# Nanobody mutations against SpoVG

Target, the bacterial putative septation protein SpoVG: MEITEVVVRPVEDEKLRAYVSLTIENALVIKDIKIVEGKNGLFVSMPSRRRKNGKYQDIAHPINSDFRKTIEDHIFNEYKKIMGDAHMAPRAASVESEHAYGEA

Starting nanobody: QVQLQESGGGLVQAGGSLRLSCTTSGLTSGPLVYSWFRQAPGEEREFVGAIMRLGSRTDYADSVKGRFTISRDNAKNTFYLQMNSLKTEDTAVYYCAALVVLRSRGGKLATYWGQGTQVTVSS

The predicted pose of the binder on its target:
Amino acid sequence: MEITEVVVRPVEDEKLRAYVSLTIENALVIKDIKIVEGKNGLFVSMPSRRRKNGKYQDIAHPINSDFRKTIEDHIFNEYKKIMGDAHMAPRAASVESEHAYGEA
Amino acid sequence: QVQLQESGGGLVQAGGSLRLSCTTSGLTSGPLVYSWFRQAPGEEREFVGAIMRLGSRTDYADSVKGRFTISRDNAKNTFYLQMNSLKTEDTAVYYCAALVVLRSRGGKLATYWGQGTQVTVSS
Repeated sequence: MEITEVVVRPVEDEKLRAYVSLTIENALVIKDIKIVEGKNGLFVSMPSRRRKNGKYQDIAHPINSDFRKTIEDHIFNEYKKIMGDAHMAPRAASVESEHAYGEA
Repeated sequence: QVQLQESGGGLVQAGGSLRLSCTTSGLTSGPLVYSWFRQAPGEEREFVGAIMRLGSRTDYADSVKGRFTISRDNAKNTFYLQMNSLKTEDTAVYYCAALVVLRSRGGKLATYWGQGTQVTVSS
């Protein structure tokens, strides 16, 4: 499964560092991916929605760790072309967090 | 149409200081990100530092933290790299870069690069 485009749009916020869109196989785009600053560095937050109980649930996410690493590597490589060496946090392990950038 | 031009490079002794300038033209609004990179002979281009348009965030490579400072003057369409306490390892061609929003494409992003300016730090 090939990632064919990554677009990173930096933003000025305390914890939100960028919005990201990801295109797979020139056929599927996932928007509203975020780069977020956590306590141990930056992490990738997949698109999510707020549920009735106030918690967030990811609506698009990798389902295996190999593809999660591939996605994160592509995203951080693009981010580094803009903002340089960012320390990536290990927080990304198979977590379907409802508000990943809120847990920093 | 969009052009970036570096200036201020040159020869300086170790421990000295230089200030690089990057003048932008052809932009309807300022870049989202202003950044500096450098490339020494035989090495890959290396990130030096970046500042966001509003100045709320700056990032620097570990090798230059505390010695280099990025600033900008929006009225002059210019941003700067102040380099202090220079070391021979800082010898490189320095490039400025700007990430801009292309309004004709509903916000598509593009990165523009300058041509580079040589900085040589002698012992």

The site combines strand residues of the target (Val7, Arg9, Pro10, Arg17), the end of a helix (Ile82, Met83) and loop residues (Val11, Glu12, Gly84). The nanobody's Val33, Phe47, Met52 and Leu99 rest against the largely nonpolar surface around Pro10 and Met83. Its CDR2 loop hydrogen-bonds to the target's Glu12, and CDR3 reaches Val7 and Arg9. Numbering is sequential along each chain and follows no antibody scheme.

All structures and changes in binding here come from computation, not experiment. Each mutant is built on, and compared with, the working design, meaning the best one so far.

## Met52Arg

Met52Arg is expected to be a weaker binder. The nanobody's Met52, in CDR2, lies against the target's Pro10, Val11, Glu12 and Met83, whereas the mutant cannot be placed reliably. Arginine could in principle pair with Glu12, but its charge probably sits poorly among the nonpolar neighbours.

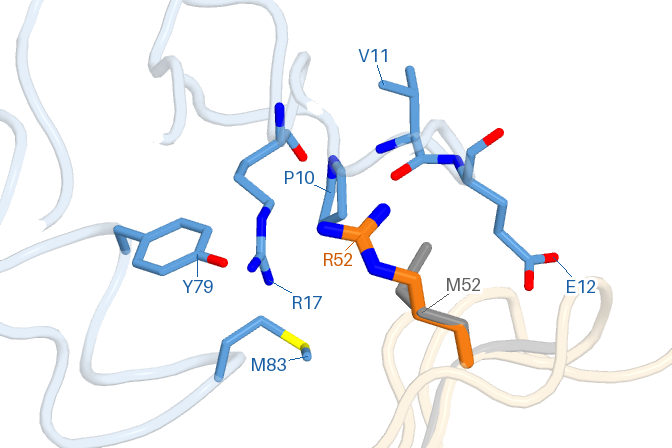
Met52Arg laid onto the earlier pose near Pro10, Val11, Glu12 and Met83, with the old side chain gray, the new one orange and target residues blue. Dashes in these pictures mark polar contacts in a single prediction; the text follows the consensus of the predictions, so the two can differ.

## Arg53Tyr

Arg53Tyr comes out behind in the prediction. Arg53 of CDR2 only grazes the target's Glu12, yet with tyrosine the model finds no dependable arrangement. So light a contact explains little, though a positive charge near the glutamate may help.

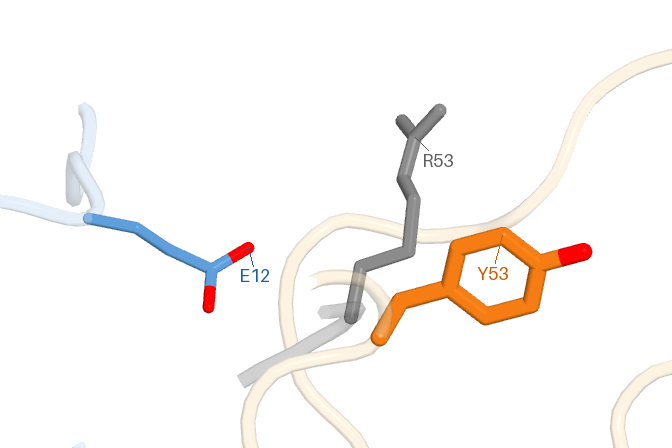
Arg53Tyr laid onto the earlier pose beside the target's Glu12.

## Leu32Ile and Leu109Val

With Leu32Ile and Leu109Val, the nanobody is expected to be a stronger binder. Position 32 in CDR1 brushes the target's Arg9 and Pro10 both before and after. In CDR3, Leu109 lies against the target's Val7 and Arg9, while the shorter valine keeps only Arg9. These contacts do not account for the gain, and neither mutation can be credited alone. Both enter the working design.

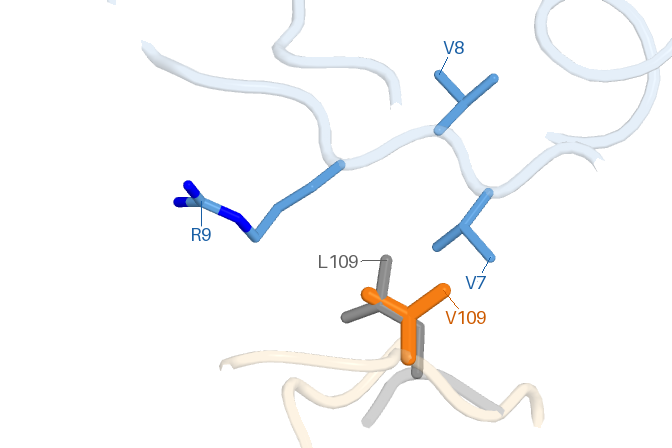
Leu109Val beside the target's Val7, Val8 and Arg9.

## Ser56Thr and Val109Arg

The prediction puts Ser56Thr with Val109Arg far behind. Ser56 in CDR2 hydrogen-bonds to the target's Glu12 through both backbone and side chain, and Val109 rests on the target's Arg9. The mutant has no trustworthy placement. Threonine keeps the hydroxyl but its methyl may crowd the loop, while the new arginine may be repelled by Arg9.

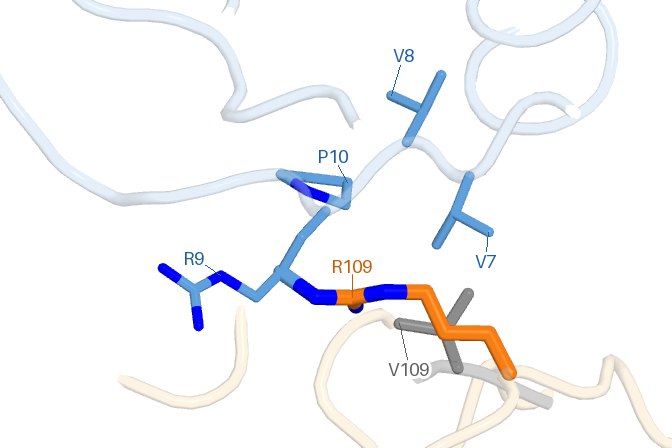
Val109Arg beside the target's Val7, Val8, Arg9 and Pro10.

## Leu54Trp and Gly55Ser

A much weaker binder is expected from Leu54Trp with Gly55Ser. Both original CDR2 residues offer backbone hydrogen bonds to the target's Glu12, and Leu54 also leans on it. The mutant's position is uncertain. Tryptophan may be too bulky, or the turn may need a backbone shape that glycine adopts more easily than serine.

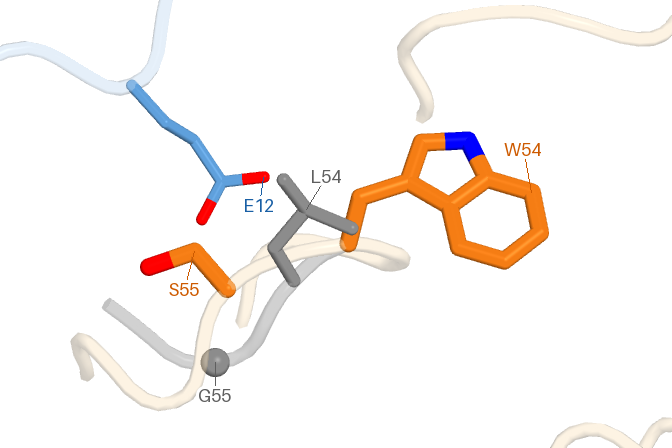
Leu54Trp and Gly55Ser laid onto the earlier pose around the target's Glu12.

## Met52Leu

Met52Leu comes out about level in the prediction. Leucine retains contact with the target's Glu12 and Met83 but gives up Pro10 and Val11, suggesting that a nonpolar side chain can serve here without methionine's full reach. The working design keeps Met52.

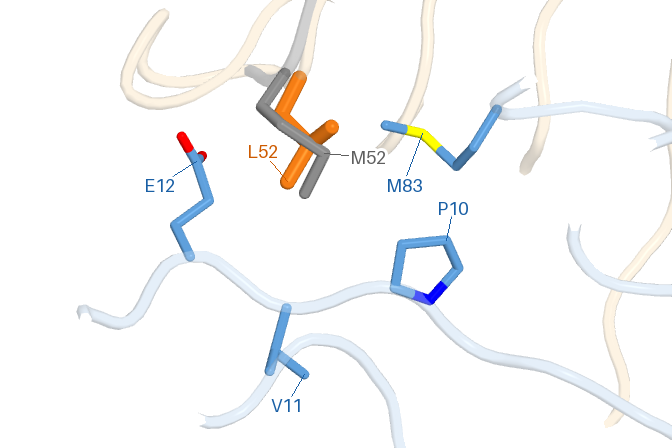
Met52Leu among the target's Pro10, Val11, Glu12 and Met83.

## Asp59Ser

Asp59Ser is expected to be a much stronger binder. In the working design, Asp59 of CDR2 makes only glancing contact with the target's Met83 and Asp85. Serine settles against Met83 and hydrogen-bonds to its backbone. The nanobody's Asp62 also no longer sits close to Asp85. The gain plausibly combines the new bond with less repulsion between acidic side chains, and Ser59 joins the working design.

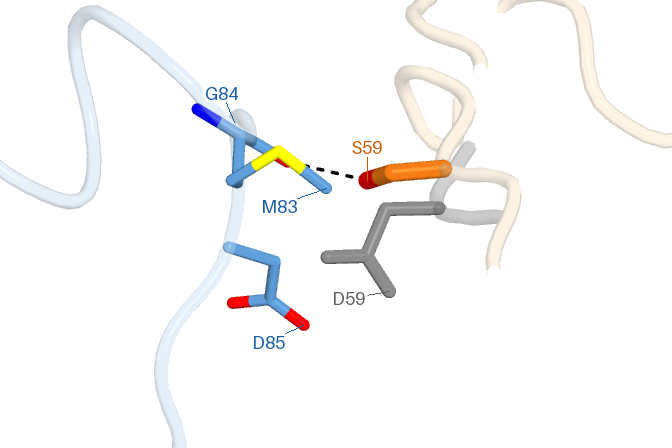
Asp59Ser beside the target's Met83, Gly84 and Asp85.

## Leu54Pro and Ser56Gly

Together, Leu54Pro and Ser56Gly fall far behind in the prediction. Leu54 and Ser56 both hydrogen-bond to the target's Glu12, and no convincing complex emerges without them. Proline lacks a backbone NH to donate and glycine lacks serine's hydroxyl, so either could loosen the hold on the glutamate.

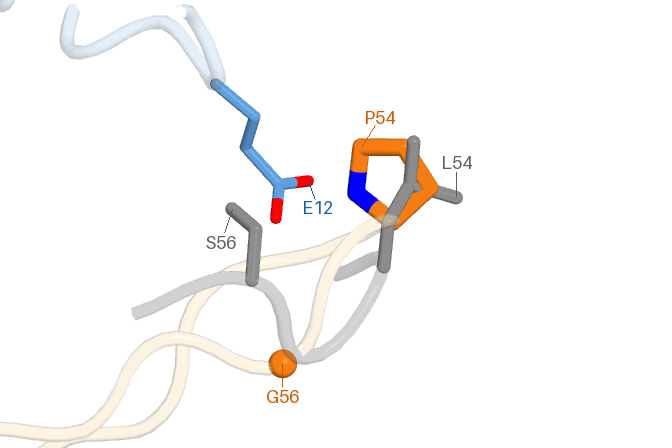
Ser56Gly and Leu54Pro laid onto the earlier pose around the target's Glu12.

## Met52Ile

Met52Ile is expected to bind much more weakly. Isoleucine keeps the target's Glu12 and Met83 and loses Pro10 and Val11, just as leucine does without penalty, so the contacts do not explain the drop. Branching next to the backbone may fit this spot poorly.

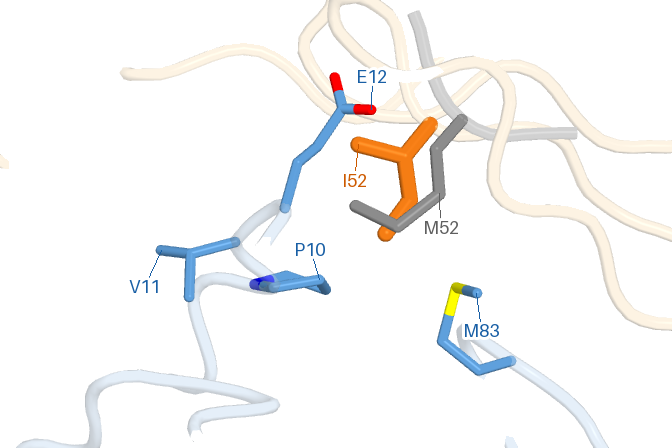
Met52Ile among the target's Pro10, Val11, Glu12 and Met83.

## Met52Asn and Leu54Tyr

The mutant carrying Met52Asn and Leu54Tyr comes out far behind in the prediction. Met52 spans the target's Pro10 to Glu12 and Met83, and Leu54 lies on Glu12, but the mutant cannot be positioned with confidence. A short polar amide may cover the nonpolar patch badly, and the tyrosine ring may crowd the turn.

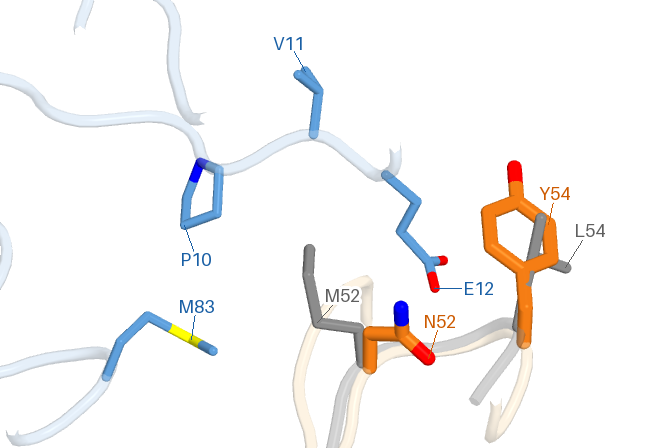
Met52Asn and Leu54Tyr laid onto the earlier pose near the target's Pro10, Val11, Glu12 and Met83.

## Arg53Gly and Leu99Asp

Arg53Gly with Leu99Asp is expected to be a far weaker binder. Arg53 just reaches the target's Glu12, while Leu99 in CDR3 sits on Pro10 and Ile82. The model gives no reliable placement for the mutant. Burying a carboxylate against those nonpolar residues is a likely cost, though losing Arg53 may contribute.

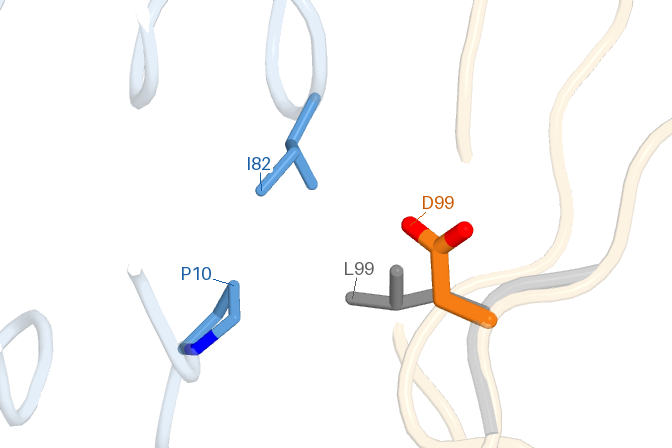
Leu99Asp laid onto the earlier pose beside the target's Pro10 and Ile82.

## Ile32Phe

In the prediction, Ile32Phe ends up behind. Isoleucine skims the target's Arg9 and Pro10, whereas phenylalanine presses against Pro10, Val11 and Met83. The nanobody shifts, however, and its Leu99 leaves Pro10 while its Val109 leaves Arg9. The ring appears to gain its contacts at the expense of more useful ones in CDR3.

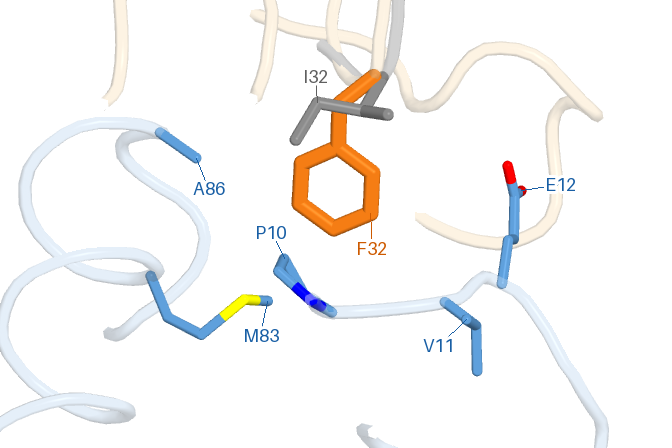
Ile32Phe, with the old binder laid onto the new pose, near the target's Pro10, Val11, Glu12 and Met83.

## Leu54Met

Leu54Met is expected to bind about as well as the working design. Methionine preserves both the backbone hydrogen bond to the target's Glu12 and the packing against it, so a flexible side chain of similar size seems acceptable. Leu54 stays.

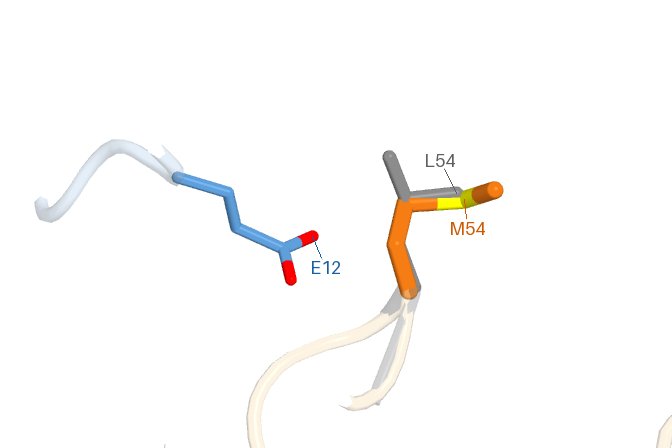
Leu54Met beside the target's Glu12.

## Met52Leu and Gly107Tyr

Met52Leu paired with Gly107Tyr comes out ahead in the prediction. Leu52 again holds the target's Glu12 and Met83 while releasing Pro10 and Val11. In CDR3, Gly107 only brushes the target's Arg9, and tyrosine lightly touches Val7 as well. The nanobody's Gly55 loses its backbone hydrogen bond to Glu12.

Met52Leu alone is neutral on an earlier design, which hints at a role for the tyrosine. However, Tyr107 is not tested alone, and its faint contacts offer little explanation. Both mutations pass into the working design.

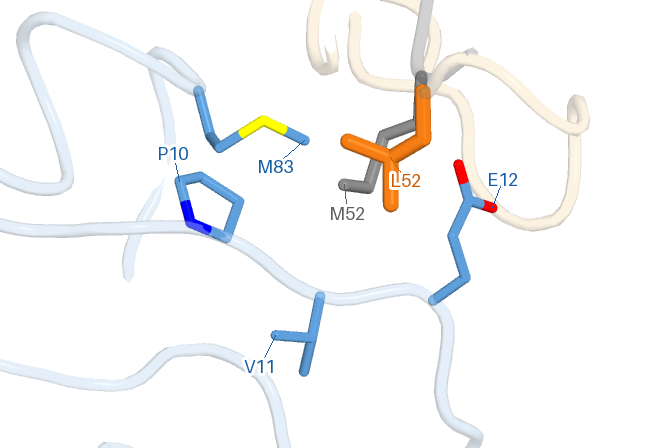
Met52Leu, in the double mutant, among the target's Pro10, Val11, Glu12 and Met83.

## Leu52Glu

Leu52Glu is expected to be a much weaker binder. Leucine lies against the target's Glu12 and Met83, while glutamate leaves the complex poorly defined. It probably pays both for burying a charge and for approaching the like-charged Glu12.

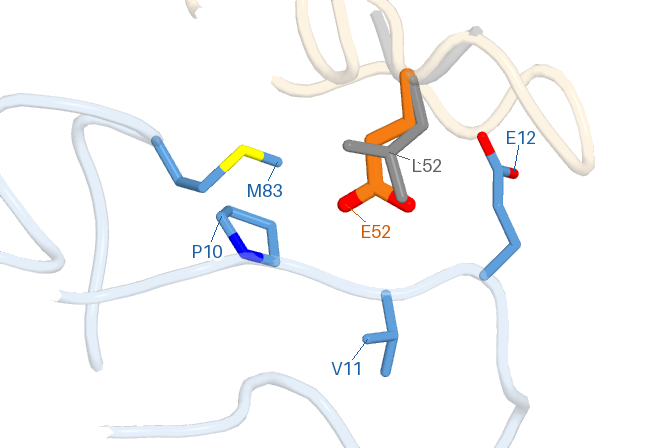
Leu52Glu laid onto the earlier pose near the target's Pro10, Val11, Glu12 and Met83.

## Leu52Trp and Leu54Phe

Leu52Trp with Leu54Phe trails far behind in the prediction. Both leucines touch the target's Glu12, and Leu52 also meets Met83. With the aromatic replacements, no credible placement is found. The rings are hydrophobic, but one or both may be too large for the space around Glu12.

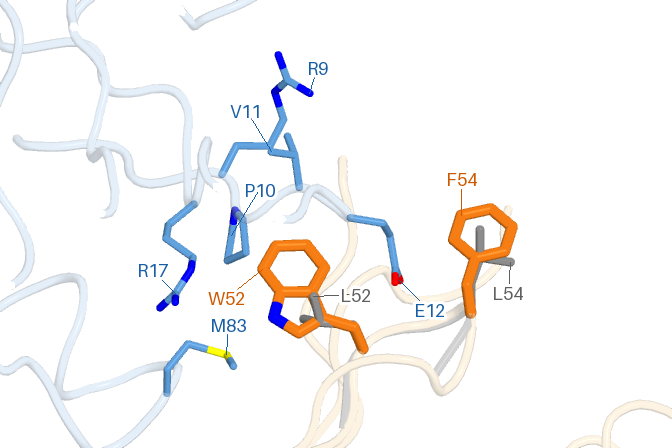
Leu52Trp and Leu54Phe laid onto the earlier pose near the target's Pro10, Val11, Glu12 and Met83.

## Leu54Ile and Val109Leu

Expected binding is much weaker for Leu54Ile with Val109Leu. Leu54 bonds to and rests on the target's Glu12, and Val109 now lies against Val7 and Arg9. The mutant's placement is unreliable. Because the starting nanobody accommodates Leu109, suspicion falls on isoleucine's branching in the CDR2 turn, though the two effects are not separated.

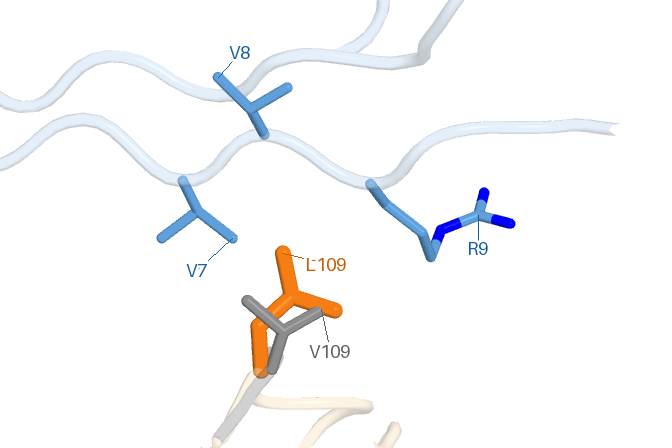
Val109Leu laid onto the earlier pose beside the target's Val7, Val8 and Arg9.

## Final design

The best design carries Leu32Ile, Met52Leu, Asp59Ser, Gly107Tyr and Leu109Val. It is expected to be a much stronger binder than the starting nanobody, and its interface is modelled with confidence.

Final sequence: QVQLQESGGGLVQAGGSLRLSCTTSGLTSGPIVYSWFRQAPGEEREFVGAILRLGSRTSYADSVKGRFTISRDNAKNTFYLQMNSLKTEDTAVYYCAALVVLRSRGYKVATYWGQGTQVTVSS

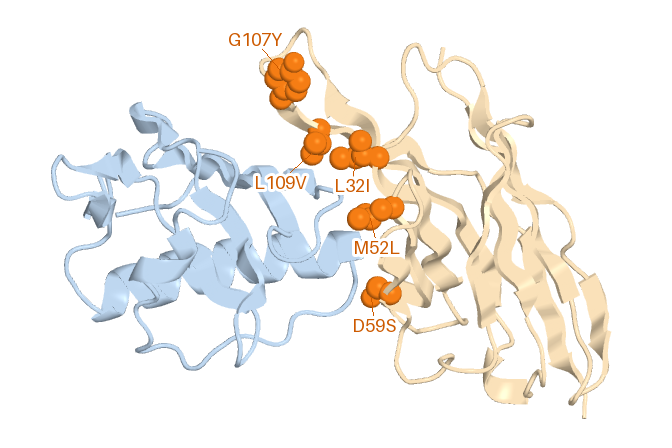
The whole final complex, with the target pale blue, the nanobody pale orange and side chains that differ from the start as orange spheres.

## What this site asks of a binder

The predictions favor nonpolar cover for the target's Pro10, Ile82 and Met83, supplied by the nanobody's Val33, Phe47, Leu52 and Leu99. Position 52 does best with leucine or methionine, and poorly with isoleucine or either charge. Position 59 favors serine over aspartate, as a small neutral side chain that can bond to the backbone of Met83 near the acidic Asp85.

The target's Glu12 is held by the nanobody's backbone at 53, 54 and 56 and by the Ser56 hydroxyl. Leucine or methionine suits position 54. Mutants with a ring or isoleucine there all fall far behind in the prediction, although each carries a second mutation. Along the target's strand, the nanobody's Val101 and Val109 lie against Arg9, and its Lys108 forms a salt bridge with Glu5.

The predictions argue against burying charge on the nonpolar patch, placing like charges near the target's Glu12 or Asp85, disturbing the CDR2 turn, and adding bulk at position 32 that pulls CDR3 from its contacts.